# Mutations in an antibody Fv modelled against Rickettsia prowazekii RP549

Target, uncharacterized protein RP549: MKEKNILFFFSFLINYLDNLSKNFCFRDYISFELNLLAETGYKLDLTKCCVSHVTTDLTYVSPKSARALSYKVGKPYRDKLLILPKFLLAKDSEITLEEKKQALTLTNYFFNRYLFHNNRQVKAREEFIEYITNI

Starting Fv, numbered sequentially along each chain: VH: EVQLVQSGAEVKKPGASVKVSCKASGYLLYFYNSHWVRQAPGQGLEWIGGIDLVRDETFYRRKFQGRVTMTADTSTSTVYMELSSLRSEDTAVYYCARSFFLQSYFDYWGQGTLVTVSS VL: DVQVTQSPSSLSASVGDRVTITCRSSESIIDEDLDDELSWYLHKPGKAPQLLIYEASNRFSGVPDRFSGSGSGTDFTLTISSLQPEDFATYYCQQGDSDPLTFGQGTKVEIK

In silico complex, binder last:
Amino acid sequence: MKEKNILFFFSFLINYLDNLSKNFCFRDYISFELNLLAETGYKLDLTKCCVSHVTTDLTYVSPKSARALSYKVGKPYRDKLLILPKFLLAKDSEITLEEKKQALTLTNYFFNRYLFHNNRQVKAREEFIEYITNI
Amino acid sequence: EVQLVQSGAEVKKPGASVKVSCKASGYLLYFYNSHWVRQAPGQGLEWIGGIDLVRDETFYRRKFQGRVTMTADTSTSTVYMELSSLRSEDTAVYYCARSFFLQSYFDYWGQGTLVTVSS
Amino acid sequence: DVQVTQSPSSLSASVGDRVTITCRSSESIIDEDLDDELSWYLHKPGKAPQLLIYEASNRFSGVPDRFSGSGSGTDFTLTISSLQPEDFATYYCQQGDSDPLTFGQGTKVEIK
Repeated sequence: MKEKNILFFFSFLINYLDNLSKNFCFRDYISFELNLLAETGYKLDLTKCCVSHVTTDLTYVSPKSARALSYKVGKPYRDKLLILPKFLLAKDSEITLEEKKQALTLTNYFFNRYLFHNNRQVKAREEFIEYITNI
Repeated sequence: EVQLVQSGAEVKKPGASVKVSCKASGYLLYFYNSHWVRQAPGQGLEWIGGIDLVRDETFYRRKFQGRVTMTADTSTSTVYMELSSLRSEDTAVYYCARSFFLQSYFDYWGQGTLVTVSS
Repeated sequence: DVQVTQSPSSLSASVGDRVTITCRSSESIIDEDLDDELSWYLHKPGKAPQLLIYEASNRFSGVPDRFSGSGSGTDFTLTISSLQPEDFATYYCQQGDSDPLTFGQGTKVEIK
């Protein structure tokens, strides 16, 4: 019940959430995607820099380890790293369009690389992303 | 199904410019880097450069810097490469290709566009 | 710039033969938190290149089991375990660790 059922389940849940949501919350949606990744074995560890172990100024996520990196550690390699959107580190912050794109890029990377083995995208998710970010 | 469809063959004189298009379908362009690779007659494959829509950056092989411009139109899901100041040695088949964001291998390619530069 | 060099430049083989093509990188392509960034492509005249192997050893979707990749660091190998008539092509390795992205010079495989 893994990769194939995940694709069906994800598509079903996105459509269901869209239909029922009277007050869509992007933070809740991203939390859902992160939890789905965690349940399938790809939990992101955003609590500290995986190299220096600092807990501040976390700016990047390693695409291989799914762990955060501080600005200082990650800057020399930024072209090979994902951006850690700031709203994931702060409660109740306003979420910019750029941060929404960063968050969806982050979750899309791990879905596509590790769960969608044939580089297949879930059509419903793609349409939803296009709608909410105009990309 | 993922598809990259390029514009048709072009014949140009030295000193002119050419703009090749590559229309992507079956995926969101935003999540993929788009690259251009060429093959001159009797030669191997040569990477020209690419565009990263997530970072809003272009990157070009040094020998093409100043002569090449790569752009994208996400509303039409089309990427473009413009090569200026054409020389006879720019005669080649030009391919667009995609790589997933932060990956550096080309999983899908366009059919190729022959650009012939002759006087 | 990281250069990749293929060997041999060409070969002739019969259907059913085991074919081995090597690719050597001028620098180690070991990256922090990344796999070896080496890929292999098949290219036939008049057609677009086709991805065979990515990240040194992973077979791309739809690629037959007879194709396999191995190696790490500077030395990489593409193996075709039992050559088929449709495998006549030029094969390229490509490093993706550092810009500019570079291809090997190609290996032409001819079927007798």

All structures and binding changes were computed by modelling each variant with the target, and none was measured.

## Heavy-chain Y32A

The first candidate shortened heavy-chain Y32 in CDR-H1, which only grazed target N112, N119 and Q121. The predicted consequence was greatly weakened binding, and Y32 was kept. The complex could not be placed reliably. Such faint contacts do not explain the loss, though the ring may support the loop.

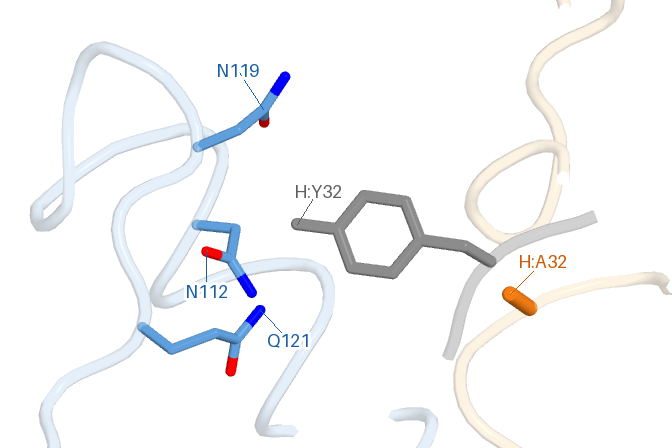
Heavy-chain Y32A, with the old side chain in gray, the new one in orange and target N112, N119 and Q121 in blue. In every panel, a dashed line is a polar contact in that particular model; the text follows the consensus of the predictions, so the two can differ.

## Heavy-chain F101Y

Heavy-chain F101 in CDR-H3 rested against target L82 and T105. Under F101Y, predicted affinity rose sharply, and the mutation was carried forward. Tyrosine kept both contacts, while heavy-chain L28 gained a backbone hydrogen bond to target E126 and heavy-chain F31 shifted onto target L104 and E126. The hydroxyl had no evident partner, so its benefit may have been indirect.

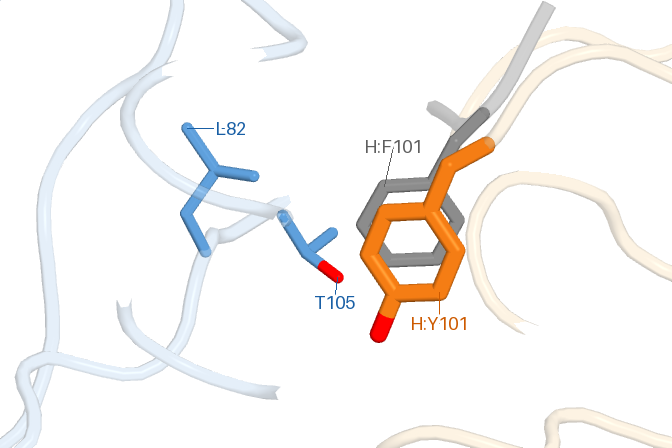
Heavy-chain F101Y beside target L82 and T105.

## Heavy-chain Q103W

Heavy-chain Q103 in CDR-H3 lightly touched target Y109 and R113. The Q103W variant was expected to bind less tightly than the best design so far and was dropped. Tryptophan hydrogen-bonded to target Y109 and lay against R113 and N118, but CDR-H1 lost contacts with target E126. The bulky ring may have shifted the binder.

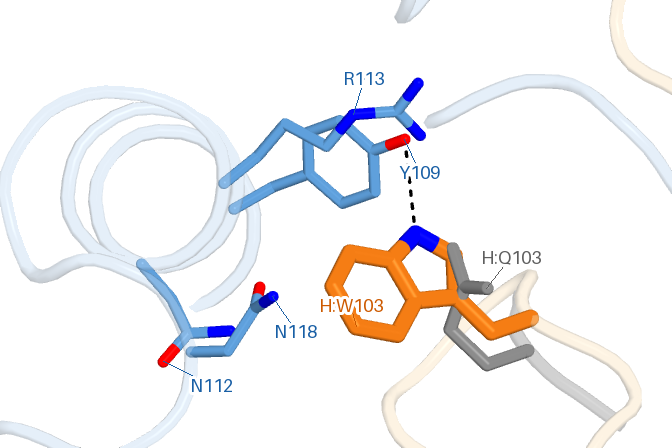
Heavy-chain Q103W near target Y109, N112, R113 and N118.

## Heavy-chain D52S/E57K/S104R with light-chain E32F

Of these four residues, only heavy-chain E57 in CDR-H2 had a stable contact, a salt bridge to target R78. As for the combination, the binder ended up with about the same predicted affinity, and it was not adopted. The bridge disappeared, while light-chain F32 met target V51, L69 and Y77, so gains and losses may have cancelled.

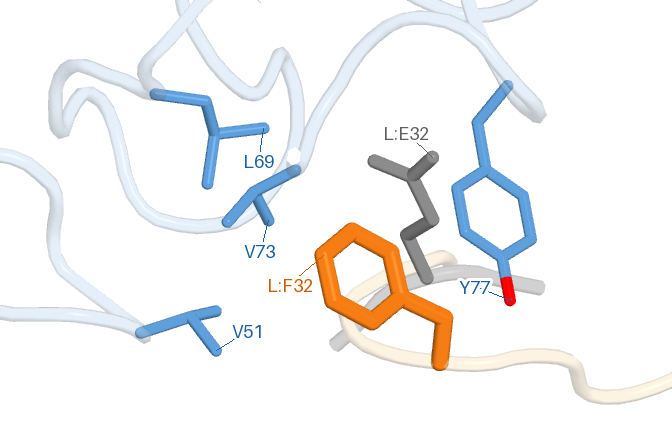
Light-chain E32F near target V51, L69, V73 and Y77, with the old binder overlaid on the new pose.

## Heavy-chain F100M

Heavy-chain F100 in CDR-H3 lay across target helix residues N108, Y109 and N112. When F100M was introduced, the modelled complex was slightly weaker, so F100 stayed. Methionine retained only target N112, suggesting that a flat ring covers this surface better than a flexible chain.

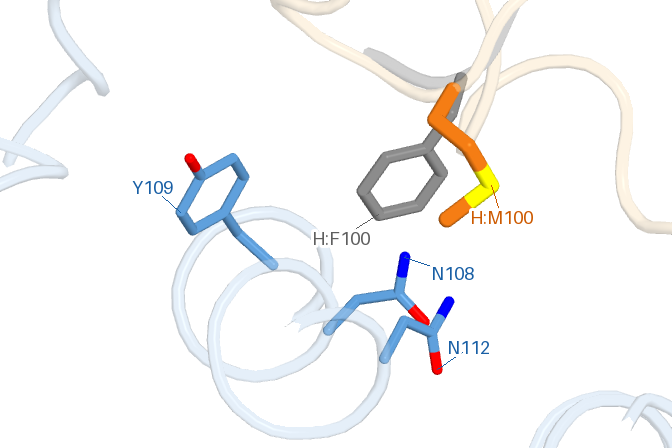
Heavy-chain F100M beside target N108, Y109 and N112.

## Heavy-chain Y30I/F31H/R55Y/L102W

Heavy-chain Y30 touched target K101 and I135, and heavy-chain F31 touched target L104, T105, N108 and E126. Heavy-chain R55 hydrogen-bonded to the target backbone at R78 and L81, while heavy-chain L102 sat among target P63, K80, L81, L82 and Y109. Replacing all four severely weakened predicted binding, and the candidate was discarded. No dependable structure emerged, and the loss could not be assigned to one mutation.

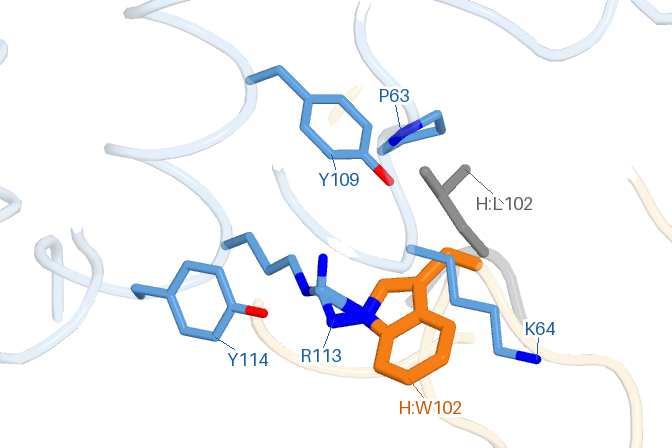
Heavy-chain L102W near target P63, K64, Y109, R113 and Y114, with the old binder overlaid on the new pose.

## Heavy-chain V54T

Heavy-chain V54 in CDR-H2 contacted target Q102 and T105. Under V54T, computed affinity went down, and valine was retained. Threonine kept both contacts and added a hydrogen bond to target T105, while CDR-H1 lost contacts with target E126. The new bond may not have repaid the cost of removing water from the hydroxyl.

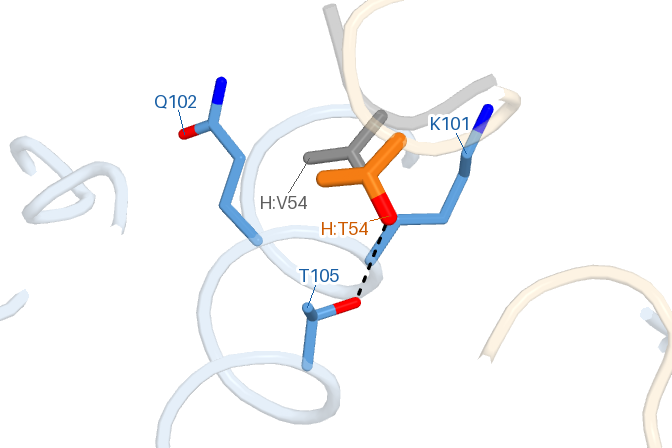
Heavy-chain V54T beside target K101, Q102 and T105.

## Light-chain D97W

Light-chain D97 in CDR-L3 hydrogen-bonded through its backbone to target K80. The D97W variant was expected to bind about as well as the best design so far and was not adopted. The bond survived, probably because it did not depend on the side chain.

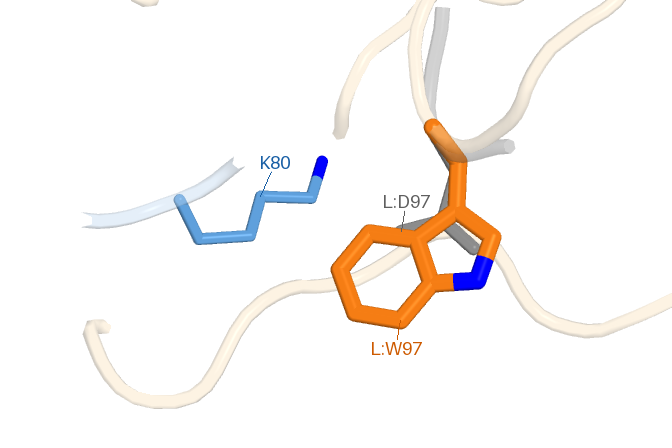
Light-chain D97W beside target K80.

## Heavy-chain L102P/S104R with light-chain E32F/D33E

Heavy-chain L102 occupied the site between target P63, K80–L82 and Y109, and light-chain D33 in CDR-L1 touched target K64. Heavy-chain S104 and light-chain E32 had no lasting contacts. With this set, the binder ended up binding slightly better in the prediction, and all four mutations were carried forward.

Heavy-chain P102 kept leucine's contacts, and heavy-chain R104 brushed target D79. Light-chain F32 met target V51, while light-chain E33 formed hydrogen bonds to target S62 and S65 and a salt bridge to R67. Glutamate's longer reach may have helped, but its contribution was not isolated.

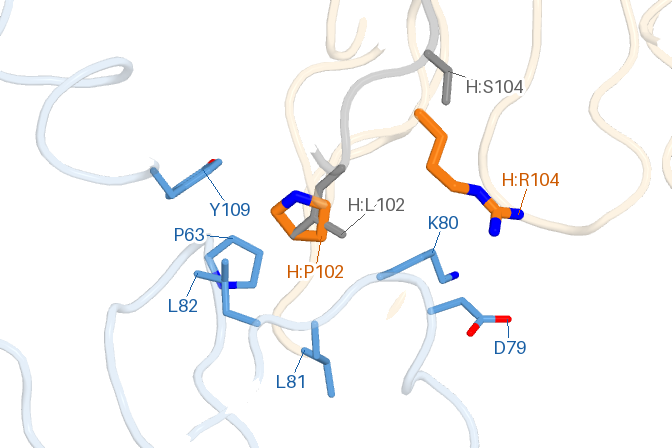
Heavy-chain L102P/S104R among target P63, D79, K80, L81, L82 and Y109.

## Heavy-chain Y27R/F31K with light-chain E33R/Y54W

Heavy-chain Y27 grazed target E126, and heavy-chain F31 lay against target L104, T105, N108, E126 and I129. Light-chain E33 bonded to target S62, S65 and R67, whereas light-chain Y54 in the framework had no stable partner. When these mutations were introduced, the predicted complex was far weaker, and the set was rejected. Its geometry was uncertain. Lysine on a partly hydrophobic patch and arginine near target R67 were both plausible causes.

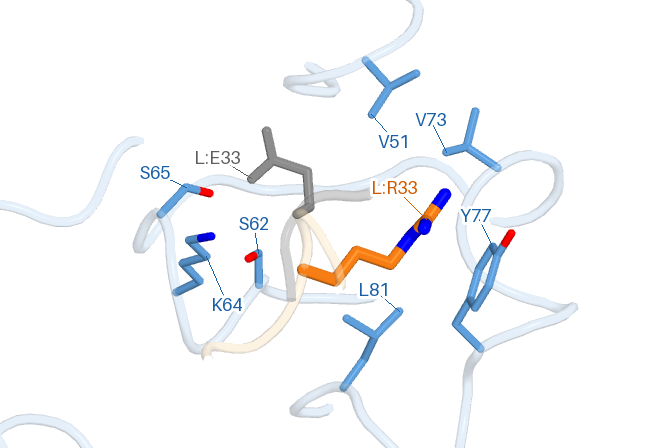
Light-chain E33R near target V51, S62, K64, S65 and Y77.

## Heavy-chain P102W

Heavy-chain P102 nestled among target P63, K80, L81, L82 and Y109. The consequence of P102W was much weaker predicted binding, so proline stayed. Tryptophan lost target L81, and neighboring heavy-chain Q103 lost its hold on target Y109. A site that accepted leucine and proline was probably too small for an indole ring.

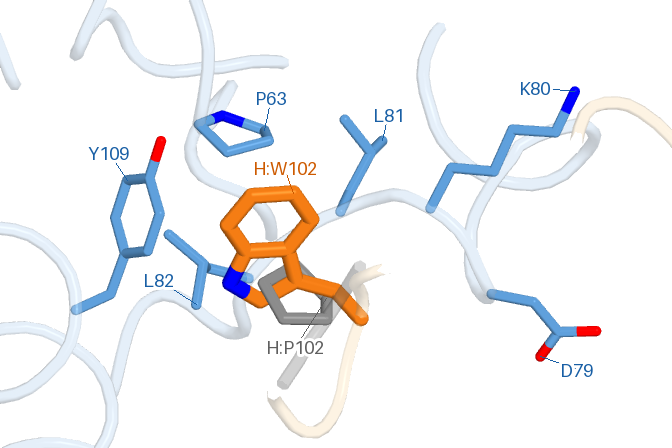
Heavy-chain P102W among target P63, D79, K80, L81, L82 and Y109.

## Heavy-chain Y27R

Heavy-chain Y27 in CDR-H1 made only glancing contact with target E126. Under Y27R alone, predicted affinity went up slightly, and the mutation was kept. Arginine lay against target E130 and hydrogen-bonded to it through its own backbone. A positive charge may suit this acidic helix, although no salt bridge appeared.

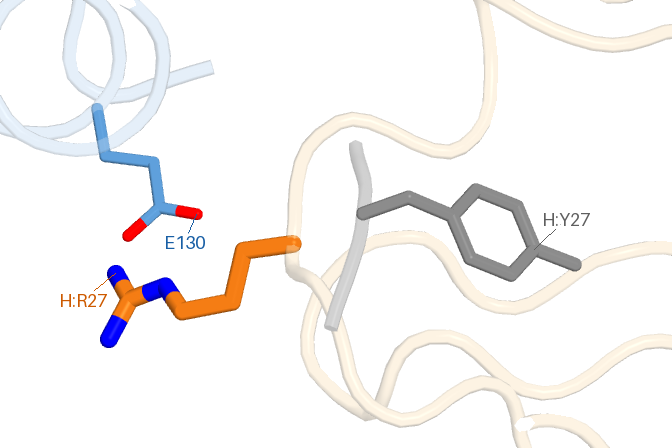
Heavy-chain Y27R beside target E130, with the old binder overlaid on the new pose.

## Heavy-chain R27Y/L28N/F31Y/E57K

Heavy-chain R27 and L28 together covered target E126, I129 and E130. Heavy-chain F31 touched target L104, T105, N108 and E126, and heavy-chain E57 paired with target R78. This variant was expected to bind far less tightly than the best design so far and was dropped. Heavy-chain K57 bridged to target D79 but sat near the like-charged R78. The three mutated CDR-H1 residues lost target L104, I129 and E130, and that combined loss may have driven the result.

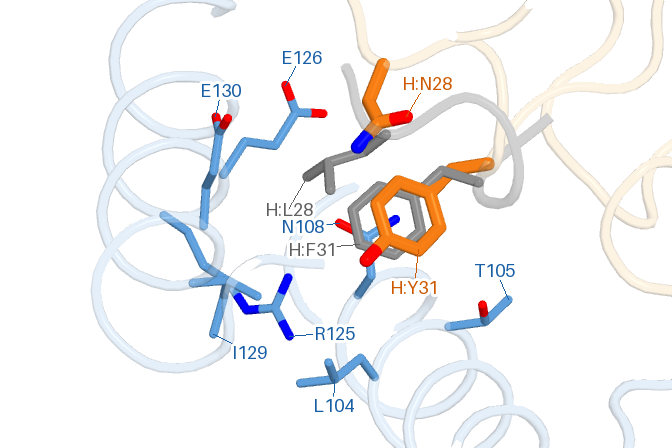
Heavy-chain L28N/F31Y near target L104, T105, N108, E126, I129 and E130.

## Heavy-chain R55F

Heavy-chain R55 in CDR-H2 hydrogen-bonded to the target backbone at R78 and L81 and touched I83. As for R55F, the binder ended up with much worse predicted binding, and arginine stayed. Phenylalanine rested on target R78, D79 and I83, but its ring could not donate hydrogen bonds. Those bonds apparently outweighed any repulsion from target R78.

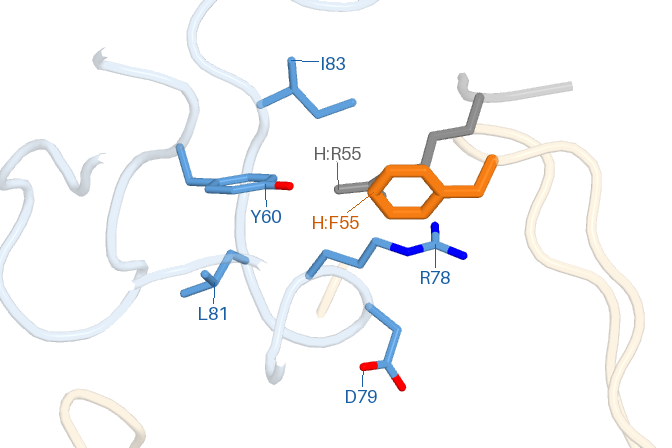
Heavy-chain R55F near target Y60, R78, D79, L81 and I83.

## Heavy-chain R104N

Heavy-chain R104 in CDR-H3 by now lay along target D79 and K80. When R104N was introduced, the modelled complex was weaker, and arginine was retained. Asparagine made no lasting contact, probably because it was too short to reach this target loop.

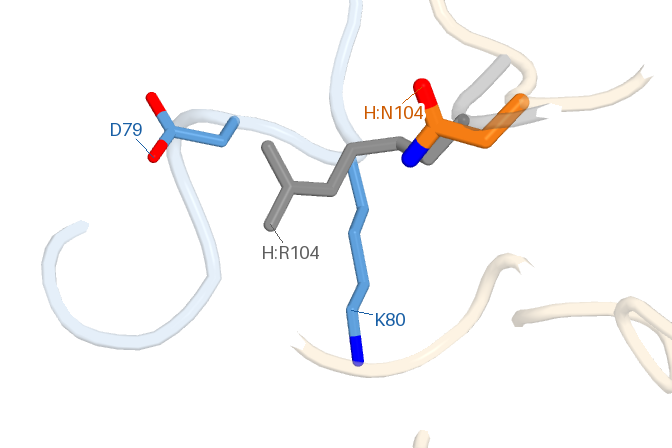
Heavy-chain R104N beside target D79 and K80.

## Heavy-chain L28N with light-chain L34G/D35T/D97E

Heavy-chain L28 contacted target E126, I129 and E130. Light-chain L34 grazed target K64, while light-chain D35 and D97 formed salt bridges to target K64 and K80, respectively. The predicted consequence was roughly preserved binding, and the candidate was not adopted. Heavy-chain N28 hydrogen-bonded to the backbone of target E126, light-chain T35 hydrogen-bonded to target K64, and light-chain E97 kept the bridge. The new bonds may have offset the lost contacts.

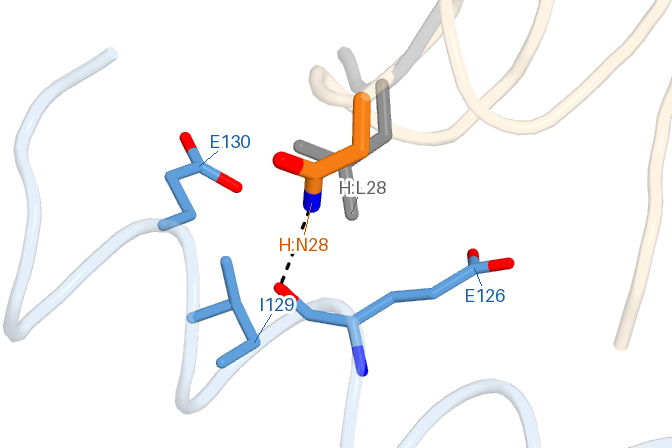
Heavy-chain L28N beside target E126, I129 and E130.

## The resulting design

The best design overall carried heavy-chain Y27R/F101Y/L102P/S104R and light-chain E32F/D33E. It had a confidently modelled interface and was predicted to bind far better than the starting Fv.

Final sequence: VH: EVQLVQSGAEVKKPGASVKVSCKASGRLLYFYNSHWVRQAPGQGLEWIGGIDLVRDETFYRRKFQGRVTMTADTSTSTVYMELSSLRSEDTAVYYCARSFYPQRYFDYWGQGTLVTVSS VL: DVQVTQSPSSLSASVGDRVTITCRSSESIIDFELDDELSWYLHKPGKAPQLLIYEASNRFSGVPDRFSGSGSGTDFTLTISSLQPEDFATYYCQQGDSDPLTFGQGTKVEIK

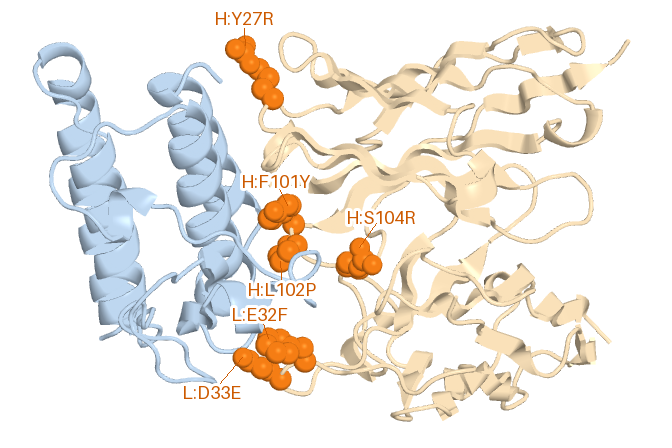
The whole final complex, with the target in pale blue, the binder in pale orange and side chains that differ from the start as orange spheres.

## What the predictions favored

Against the target helices, the predictions favored aromatic heavy-chain residues, especially Y101 and Y32 and, more mildly, F100. They also preferred nonpolar heavy-chain V54 and, slightly, R27. Heavy-chain F31 was changed only in combinations, all predicted to bind far worse, so its importance remained an inference.

Along target R78–L82, they favored a hydrogen-bond donor at heavy-chain R55, a compact nonpolar proline or leucine at heavy-chain position 102, and the long side chain of heavy-chain R104. Aromatic light-chain F32 and acidic light-chain E33 were supported only as part of a group, while light-chain position 97 was tolerant.

They disfavored tryptophan at heavy-chain positions 102 and 103, shortening heavy-chain Y32 or R104, and trading the hydrogen bonds of heavy-chain R55 for aromatic packing.